# Reshaping a helical minibinder against an FMN-binding domain protein

The target was an FMN-binding domain-containing protein from Pseudomonadota, and the sequence used may represent just one domain of it.

Target sequence: MCCAALLTLGAVSLAGATGVYQTPEAFLAEVFNGAAPAPQALWLLPELRAQAEQILGHPLDRLRVRYWGNSDRNVWILDEIGRDQPITVGIVTSGGRIEQLRVLIFRESRGWEVRHPFFTDQFRDLSLNERQELEEPIDGISGATLSVAALTRLARLALMLHGAAARGQPVSR

The site combined strands and loops, with aromatic and aliphatic side chains lying beside charged ones. Facing it was a 65-residue minibinder that used two helices.

Starting binder sequence: SEEAAEHVLDQFRIAREFYREEMREFRERFREAGPDSEDLRREFRRFLRLFRFVMRELREEFRQL

Structure prediction before any mutation:
């Protein structure tokens, strides 16, 4: 009885803390209805890097960001710490707006509610205003404040990077 | 494949241009702030560490061709 209950509780805790709801590869295959195109790289030159760090509120740990798509529709696979562990989020941007945002991997025991469509659907069709903020506020979830903030920062980041990719970069020309 | 190899080699070319641009920018910033700026030196060391990481990624991509 106790061992079976502990194993059941342990399995639930591990799944919640290390839940892979969808692999990045599976998300890409879904979005592209088959094989995703070869990835592209967006190089974070000083001005772009400063904008990204302004949005995130912390330094970046990379000099380039991979994305999949073309001049109009792109997929971003991005990580951001909620409380202590990264949340992996897939974001589809099209025409300067969010087409969809999906939590792919969640590694914490709290805040998992942000993966549900009642929350993630709020990002649909949003763009950035001139201050690099979402044009509509995001209603939070009680008990998931840090996860809500992380997803919001990633949504803003993906939209800003989408604009940069659409304009092109000097080093890639 | 040859296409994959050309893509990775093109990424090395882009990385070289990226490095050149960053060095030009850091050189100008050091000129303005002075070579003894601790914040700027820290930022420069962080950039060098991240660039080594990117180069390691590119070499691994090439090795897997």

From the binder's first helix, I14, A15 and F18 gathered around target W43. From the second, F47, L50 and F51 met target L63, while V54 reached W43. Target R64 accepted the company of polar groups, making a hydrogen bond with binder Q11 and salt bridges with binder E57 and E61.

All structures and outcomes here were computed, not measured, with each effect judged by comparing predicted interfaces. A script chose the changes and applied each set to the best design so far.

## 1. F18M/F62L

F18M/F62L was predicted to weaken binding, and the starting design was kept. Binder F18, in the first helix, had touched target W43, L44, L45 and L63, whereas methionine no longer reached L44. Binder I14 also lost target S172, although binder Q11 came to rest against W43. Position 62 had no lasting contact with either side chain, which made the loss of the F18 ring the likelier cause, without isolating it.

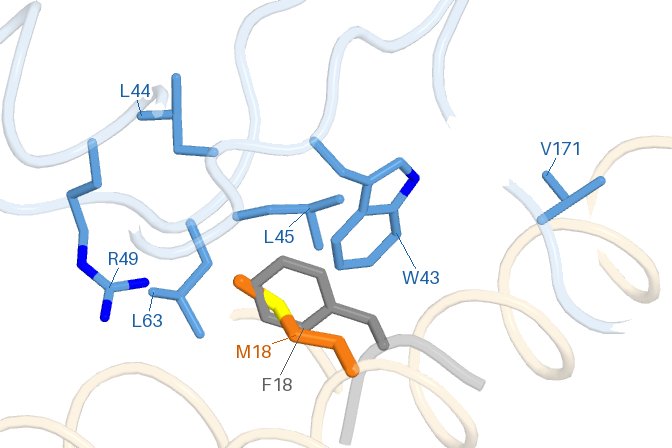
F18M beside target W43, L44, L45 and L63, with the old side chain in gray, the new one in orange and target residues in blue. Dashes in these pictures mark polar contacts in a single prediction; the text counts only contacts that most of the models share.

## 2. A15V/E17L/F47W

A15V/E17L/F47W gave a large predicted loss and was discarded. Binder A15 had sat against target W43, E17 against target V171 and F47 against target L63, but the variant could not be placed reliably. Valine may have crowded W43, or tryptophan may have been too bulky beside L63; the three effects could not be separated.

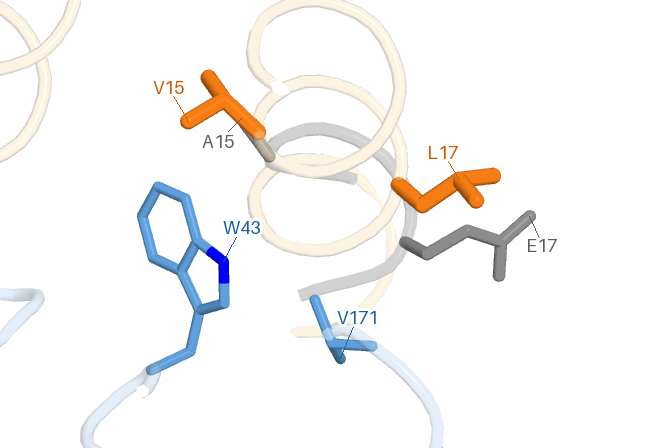
A15V and E17L with target W43 and V171.

## 3. F51V/E61Q

With F51V/E61Q, both in the second helix, predicted affinity fell sharply. No dependable binding arrangement emerged. Valine removed the ring that had covered target L63, and glutamine removed the charge that had paired with target R64. Either could have mattered, and the starting design stayed in place.

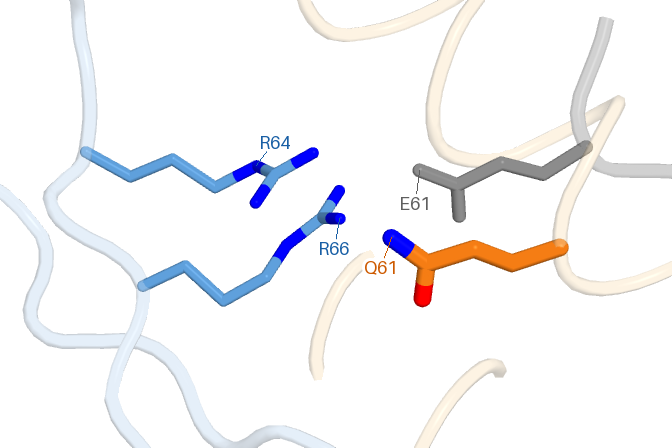
E61Q with target R64 and R66.

## 4. H7R/L50F

H7R/L50F was predicted to be severely damaging and was dropped. Binder H7 had only grazed target P39, while L50 had lain against target D61 and L63. The variant's position on the target was uncertain. A rigid phenyl ring at 50 may have held the second helix off that loop, though the added charge at 7 could not be excluded.

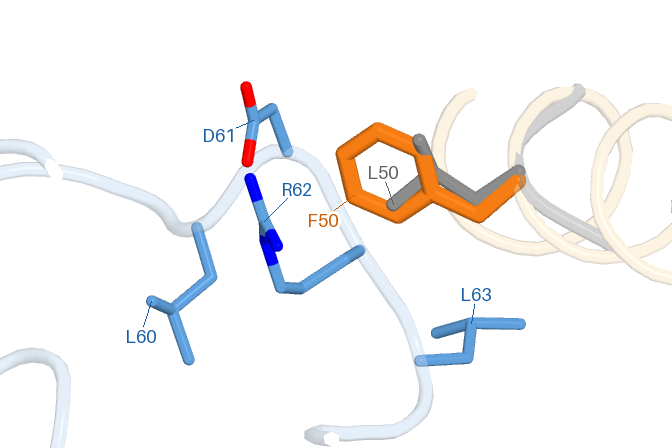
L50F with target L60, D61, R62 and L63, the variant superimposed on the earlier design's pose.

## 5. F30L/V54T/L58I

F30L/V54T/L58I brought a predicted gain and became the best design so far. In the second helix, T54 kept valine's contact with target W43 and added target R64. Binder L58 had scarcely reached R64, but I58 rested against both it and W43. Binder H7 also picked up target Q40, while I14 lost target S172 and E22 lost target P46.

Threonine offers roughly valine's shape with a hydroxyl, which plausibly suited the boundary between an indole and an arginine, and isoleucine's branching may have fitted there better too. Position 30 had no persistent contact before or after, so the other two changes were the likelier contributors, though none was tested alone.

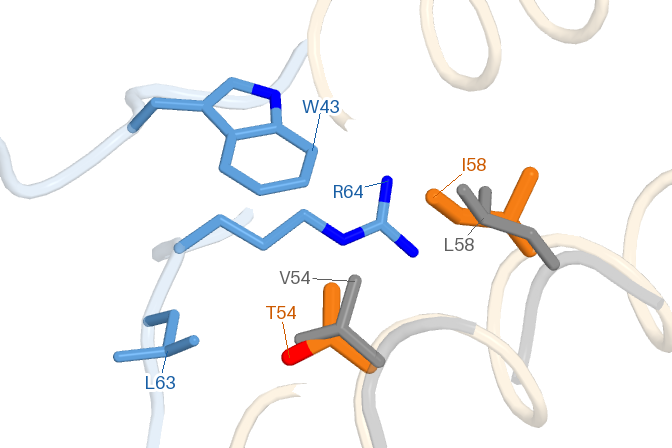
V54T and L58I with target W43, L63 and R64.

## 6. Q11I/F18M

The Q11I/F18M variant was expected to be a weaker binder and was not kept. Binder Q11 had hydrogen-bonded to target W43 and R64; isoleucine could offer only nonpolar contact, with target W43 and L45. Binder M18 lay against target R49 and L63, away from W43. The whole binder shifted, with I14 moving from W43 to L45, L50 and F53 reaching target R62, and H7 leaving target P39 and Q40. The new contacts apparently did not repay the disruption around W43.

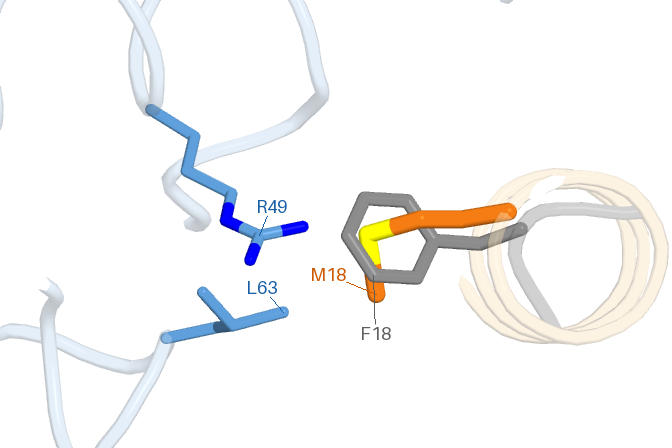
F18M with target R49 and L63, the old binder superimposed on the new pose.

## 7. Q11H/F47M/E57R

Q11H/F47M/E57R was predicted to weaken binding greatly and was set aside. The changes affected the hydrogen bonds to target W43 and R64, a ring against target L63 and a salt bridge to R64, and no trustworthy complex resulted. Charge reversal at binder position 57 was an obvious suspect, since it put an arginine where an acid had faced R64, but the other changes may have contributed.

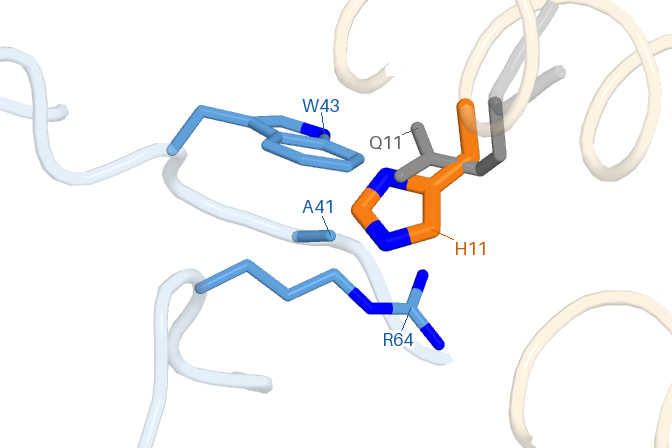
Q11H with target A41, W43 and R64, the variant superimposed on the earlier design's pose.

## 8. E22V

Predicted affinity rose with E22V, which was carried forward. This first-helix glutamate had formed a salt bridge with target R49; valine instead settled against target P46. Nearby, binder E21 gained contact with target L45 and binder E25 with P46. A compact nonpolar side chain seemed to suit the proline and let the helix lie closer to its loop, enough to outweigh both the lost salt bridge and a new like-charge approach between binder R46 and target R49.

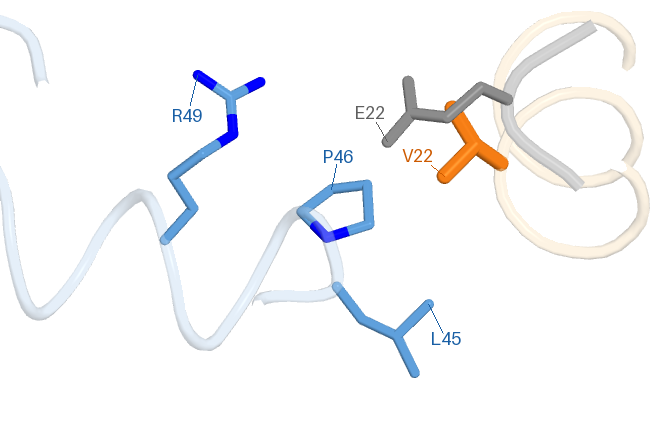
E22V with target L45, P46 and R49.

## 9. V22Y

Changing the same position again, V22Y, produced a predicted loss. Tyrosine made no consistent contact with the target, so the interaction with target P46 disappeared, as did that of binder E21 with target L45. The large ring probably could not sit where the short branched side chain had, and V22 was retained.

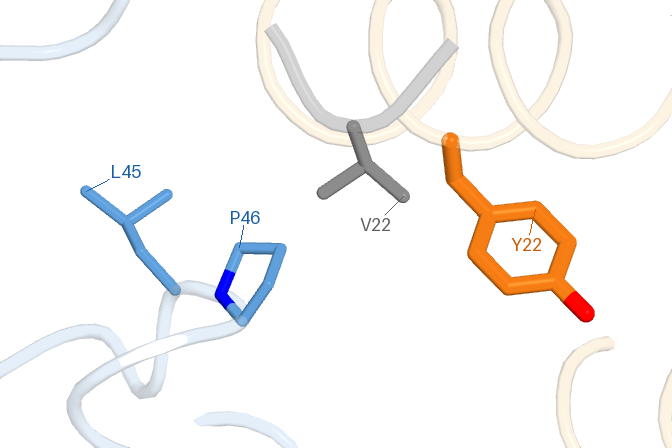
V22Y with target L45 and P46.

## 10. D39E

D39E was predicted to be tolerated, with essentially no difference, so the best design so far was unchanged. Neither acid at this second-helix position engaged the target in a lasting way. An extra methylene with the same charge presumably had little to influence.

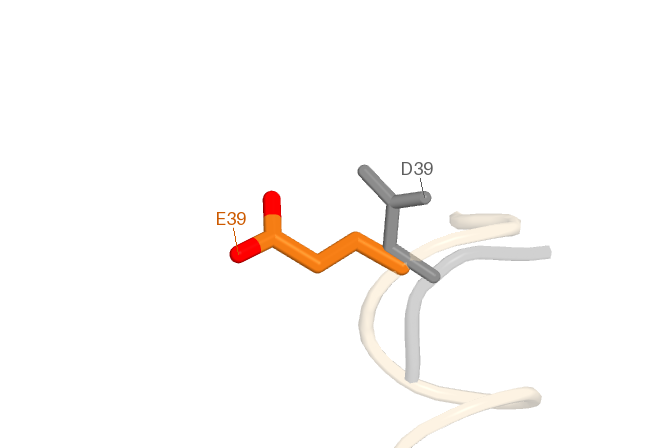
D39E, with no target residue near enough to be drawn.

## 11. F18M

On its own, F18M was predicted to be damaging and was not adopted. Binder F18 had spanned target W43, L44, L45, L63 and V171, of which methionine kept only W43 and L63. Binder E21 also lost target L45, and V22 and E25 lost target P46. In this background, the broad ring seemed to support the first helix's whole approach to that loop.

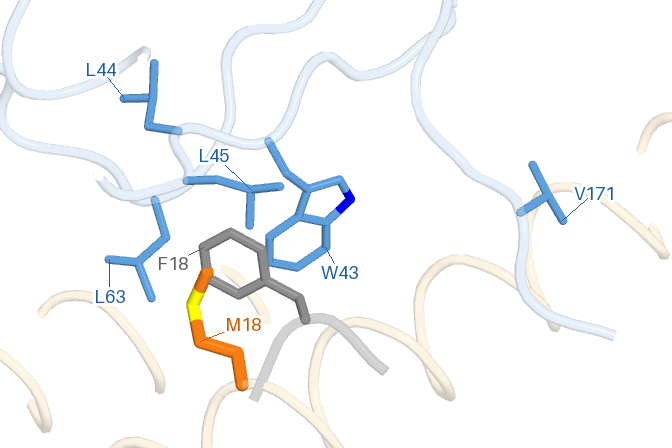
F18M with target W43, L44, L45, L63 and V171.

## 12. F51Y

Predicted affinity fell with F51Y, so phenylalanine stayed. Both rings lay against target L63, and the contacts did not explain the difference. One possibility was the cost of placing a hydroxyl in nonpolar surroundings without a hydrogen-bond partner.

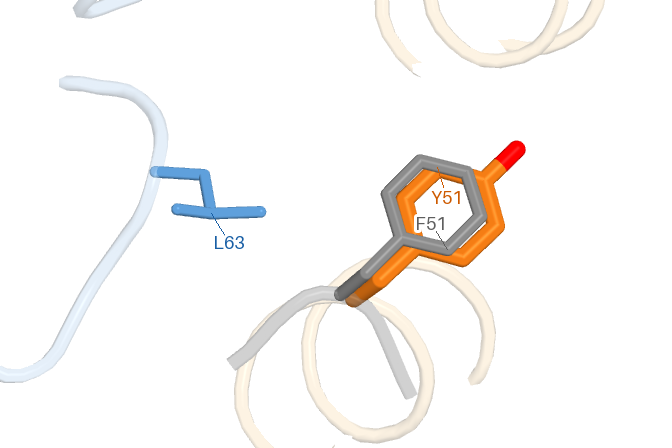
F51Y with target L63.

## 13. A15K/E57D/E61T

A15K/E57D/E61T was expected to be a far weaker binder and went no further. Its placement was too uncertain to interpret. Lysine put a long, charged side chain where alanine had fitted against target W43. Aspartate shortened the reach of binder position 57 toward target R64, and threonine removed the salt bridges from position 61 to target R64 and R66. Any of these could have undermined the interface.

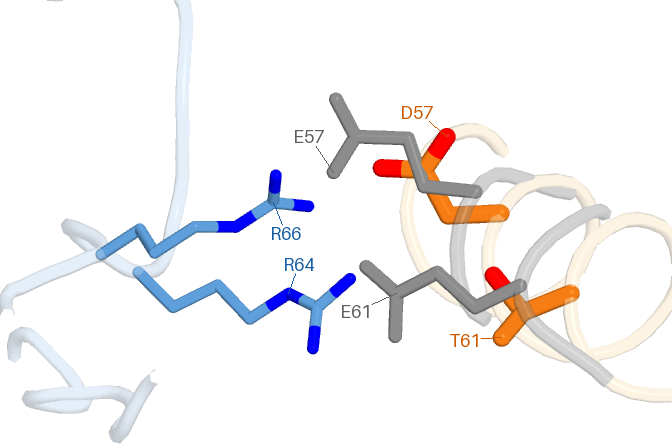
E57D and E61T with target R64 and R66, the variant superimposed on the earlier design's pose.

## 14. A15S/T54Y

A15S/T54Y led to a large predicted loss and was rejected. Both original residues had touched target W43. The binder now adopted a different pose, with S15 just brushing target P46 and Y54 lying against target L45 and P46. Most plausibly, tyrosine was too large for the space by W43 and target R64, although a role for the more polar serine remained possible.

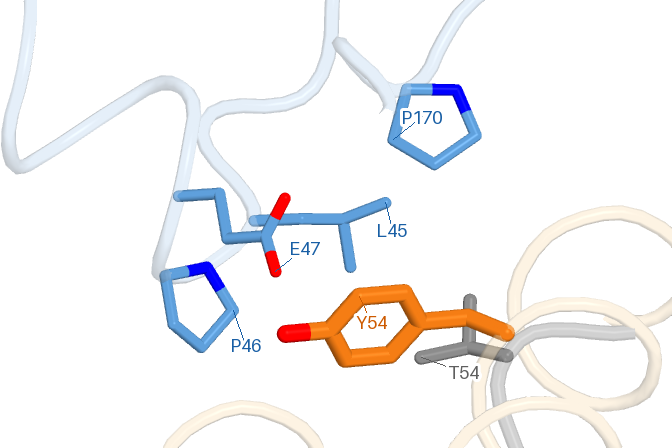
T54Y with target L45, P46, E47 and P170, the old binder superimposed on the new pose.

## 15. Q11R/E17K

Q11R/E17K was predicted to weaken binding substantially, and neither change was kept. No convincing docked arrangement was found. Binder Q11 had hydrogen-bonded to target W43 and R64, whereas E17 had only skimmed target V171. Both changes made the first helix more positive, and repulsion between binder R11 and target R64 was a reasonable, unproven explanation.

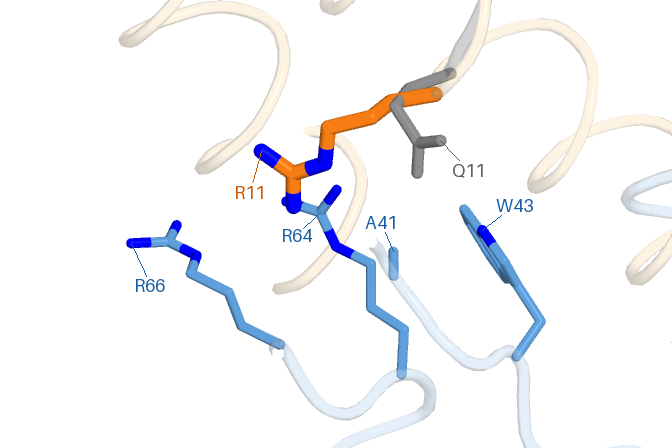
Q11R with target A41, W43, R64 and R66, the variant superimposed on the earlier design's pose.

## 16. R13N/R46K/E61I

With R13N/R46K/E61I, predicted affinity fell steeply, and the best design so far stood. The variant had no well-defined place on the target. Binder R13 had been marginal, near target V171. Binder R46, despite lying close to target R49, had made a salt bridge with target E53 and a hydrogen bond to the backbone of target L60, which lysine might not reproduce. Isoleucine at 61 could not pair with target R64 and R66. Every variant that replaced E61 fared badly, though always alongside other changes.

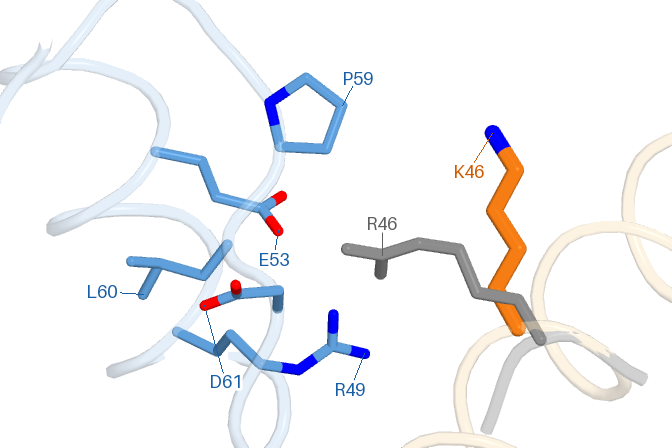
R46K with target R49, E53, P59 and L60, the variant superimposed on the earlier design's pose.

## 17. F18M/L50A

F18M/L50A was predicted to strengthen binding and became the best design so far. Binder M18 touched only target W43, and E21, V22 and E25 lost their contacts with target L45 and P46. The second helix, however, engaged more fully. A50 kept target D61 and L63 and added target R62, binder F53 also met R62, binder R46 reached target P59, and the binder's T54 hydrogen-bonded to the backbone of target L63.

F18M alone had been a predicted loss on this same background in variant 11, so adding L50A made the difference. Trimming leucine probably let the helix settle closer to the target loop. L50A was never tried with F18, leaving open whether methionine helped that adjustment or was merely carried along.

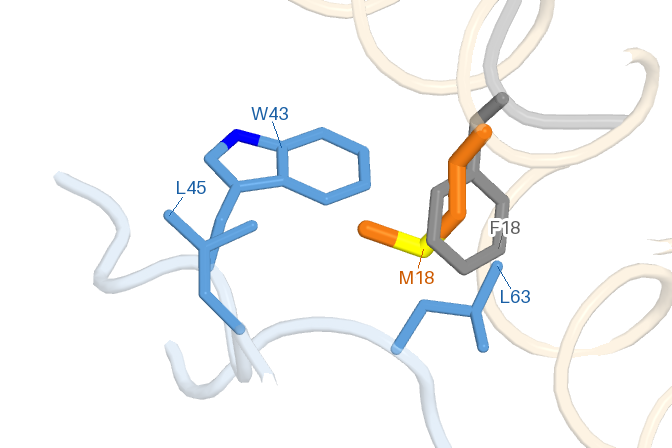
F18M with target W43, L45 and L63, the old binder superimposed on the new pose.

## 18. H7N/E17Q/A33E

H7N/E17Q/A33E was predicted to be about neutral and was not carried forward. Binder N7 lost histidine's faint contact with target P39, Q17 gained a hydrogen bond to the backbone of target S172, and position 33 stayed out of steady contact. These peripheral differences presumably were small or cancelled out.

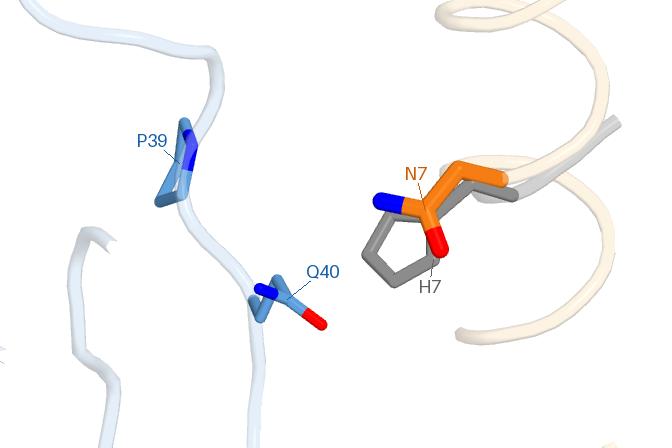
H7N with target P39 and Q40.

## The resulting design

The best design overall was variant 17, carrying F18M/E22V/F30L/L50A/V54T/L58I. It was expected to be a much stronger binder than the starting design, and its interface was predicted with confidence.

Final binder sequence: SEEAAEHVLDQFRIAREMYREVMREFRERLREAGPDSEDLRREFRRFLRAFRFTMREIREEFRQL

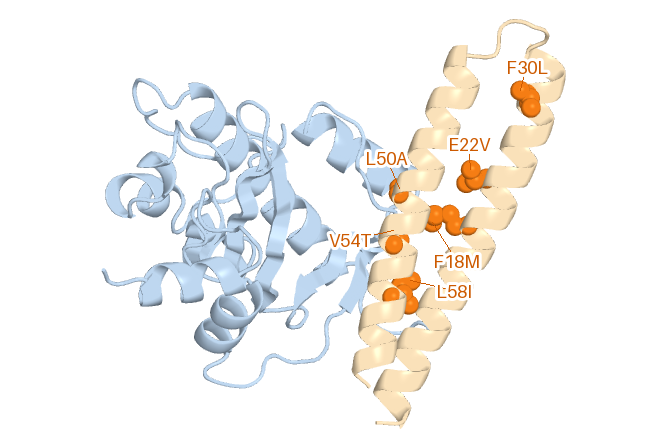
The whole final complex, with the target in pale blue, the binder in pale orange and side chains that differ from the start as orange spheres.

## What this target wants from a binder

The predictions favored a close nonpolar fit around target W43 and L63. Binder I14, A15, M18, T54 and I58 surrounded the tryptophan, while F47 and F51 covered the leucine. They also favored small side chains facing the target's D61–L63 loop: alanine at 50 and threonine at 54, with binder R46 and F53 meeting target P59 and R62. Target R64 and R66 were matched by glutamates at binder 57 and 61, with neutral Q11 hydrogen-bonding to W43 and R64.

Some preferences depended on context. Phenylalanine was favored over methionine at 18 while L50 was present, and valine was favored at 22, although its contact with target P46 was absent from the final complex.

The clearest things to avoid were tyrosines at 22 and 51, each a predicted loss alone. Less certainly, because the changes came in groups, the predictions disfavored bulk at 15, 50 and 54, positive charge at 11 or 57, and removal of the acid at 61.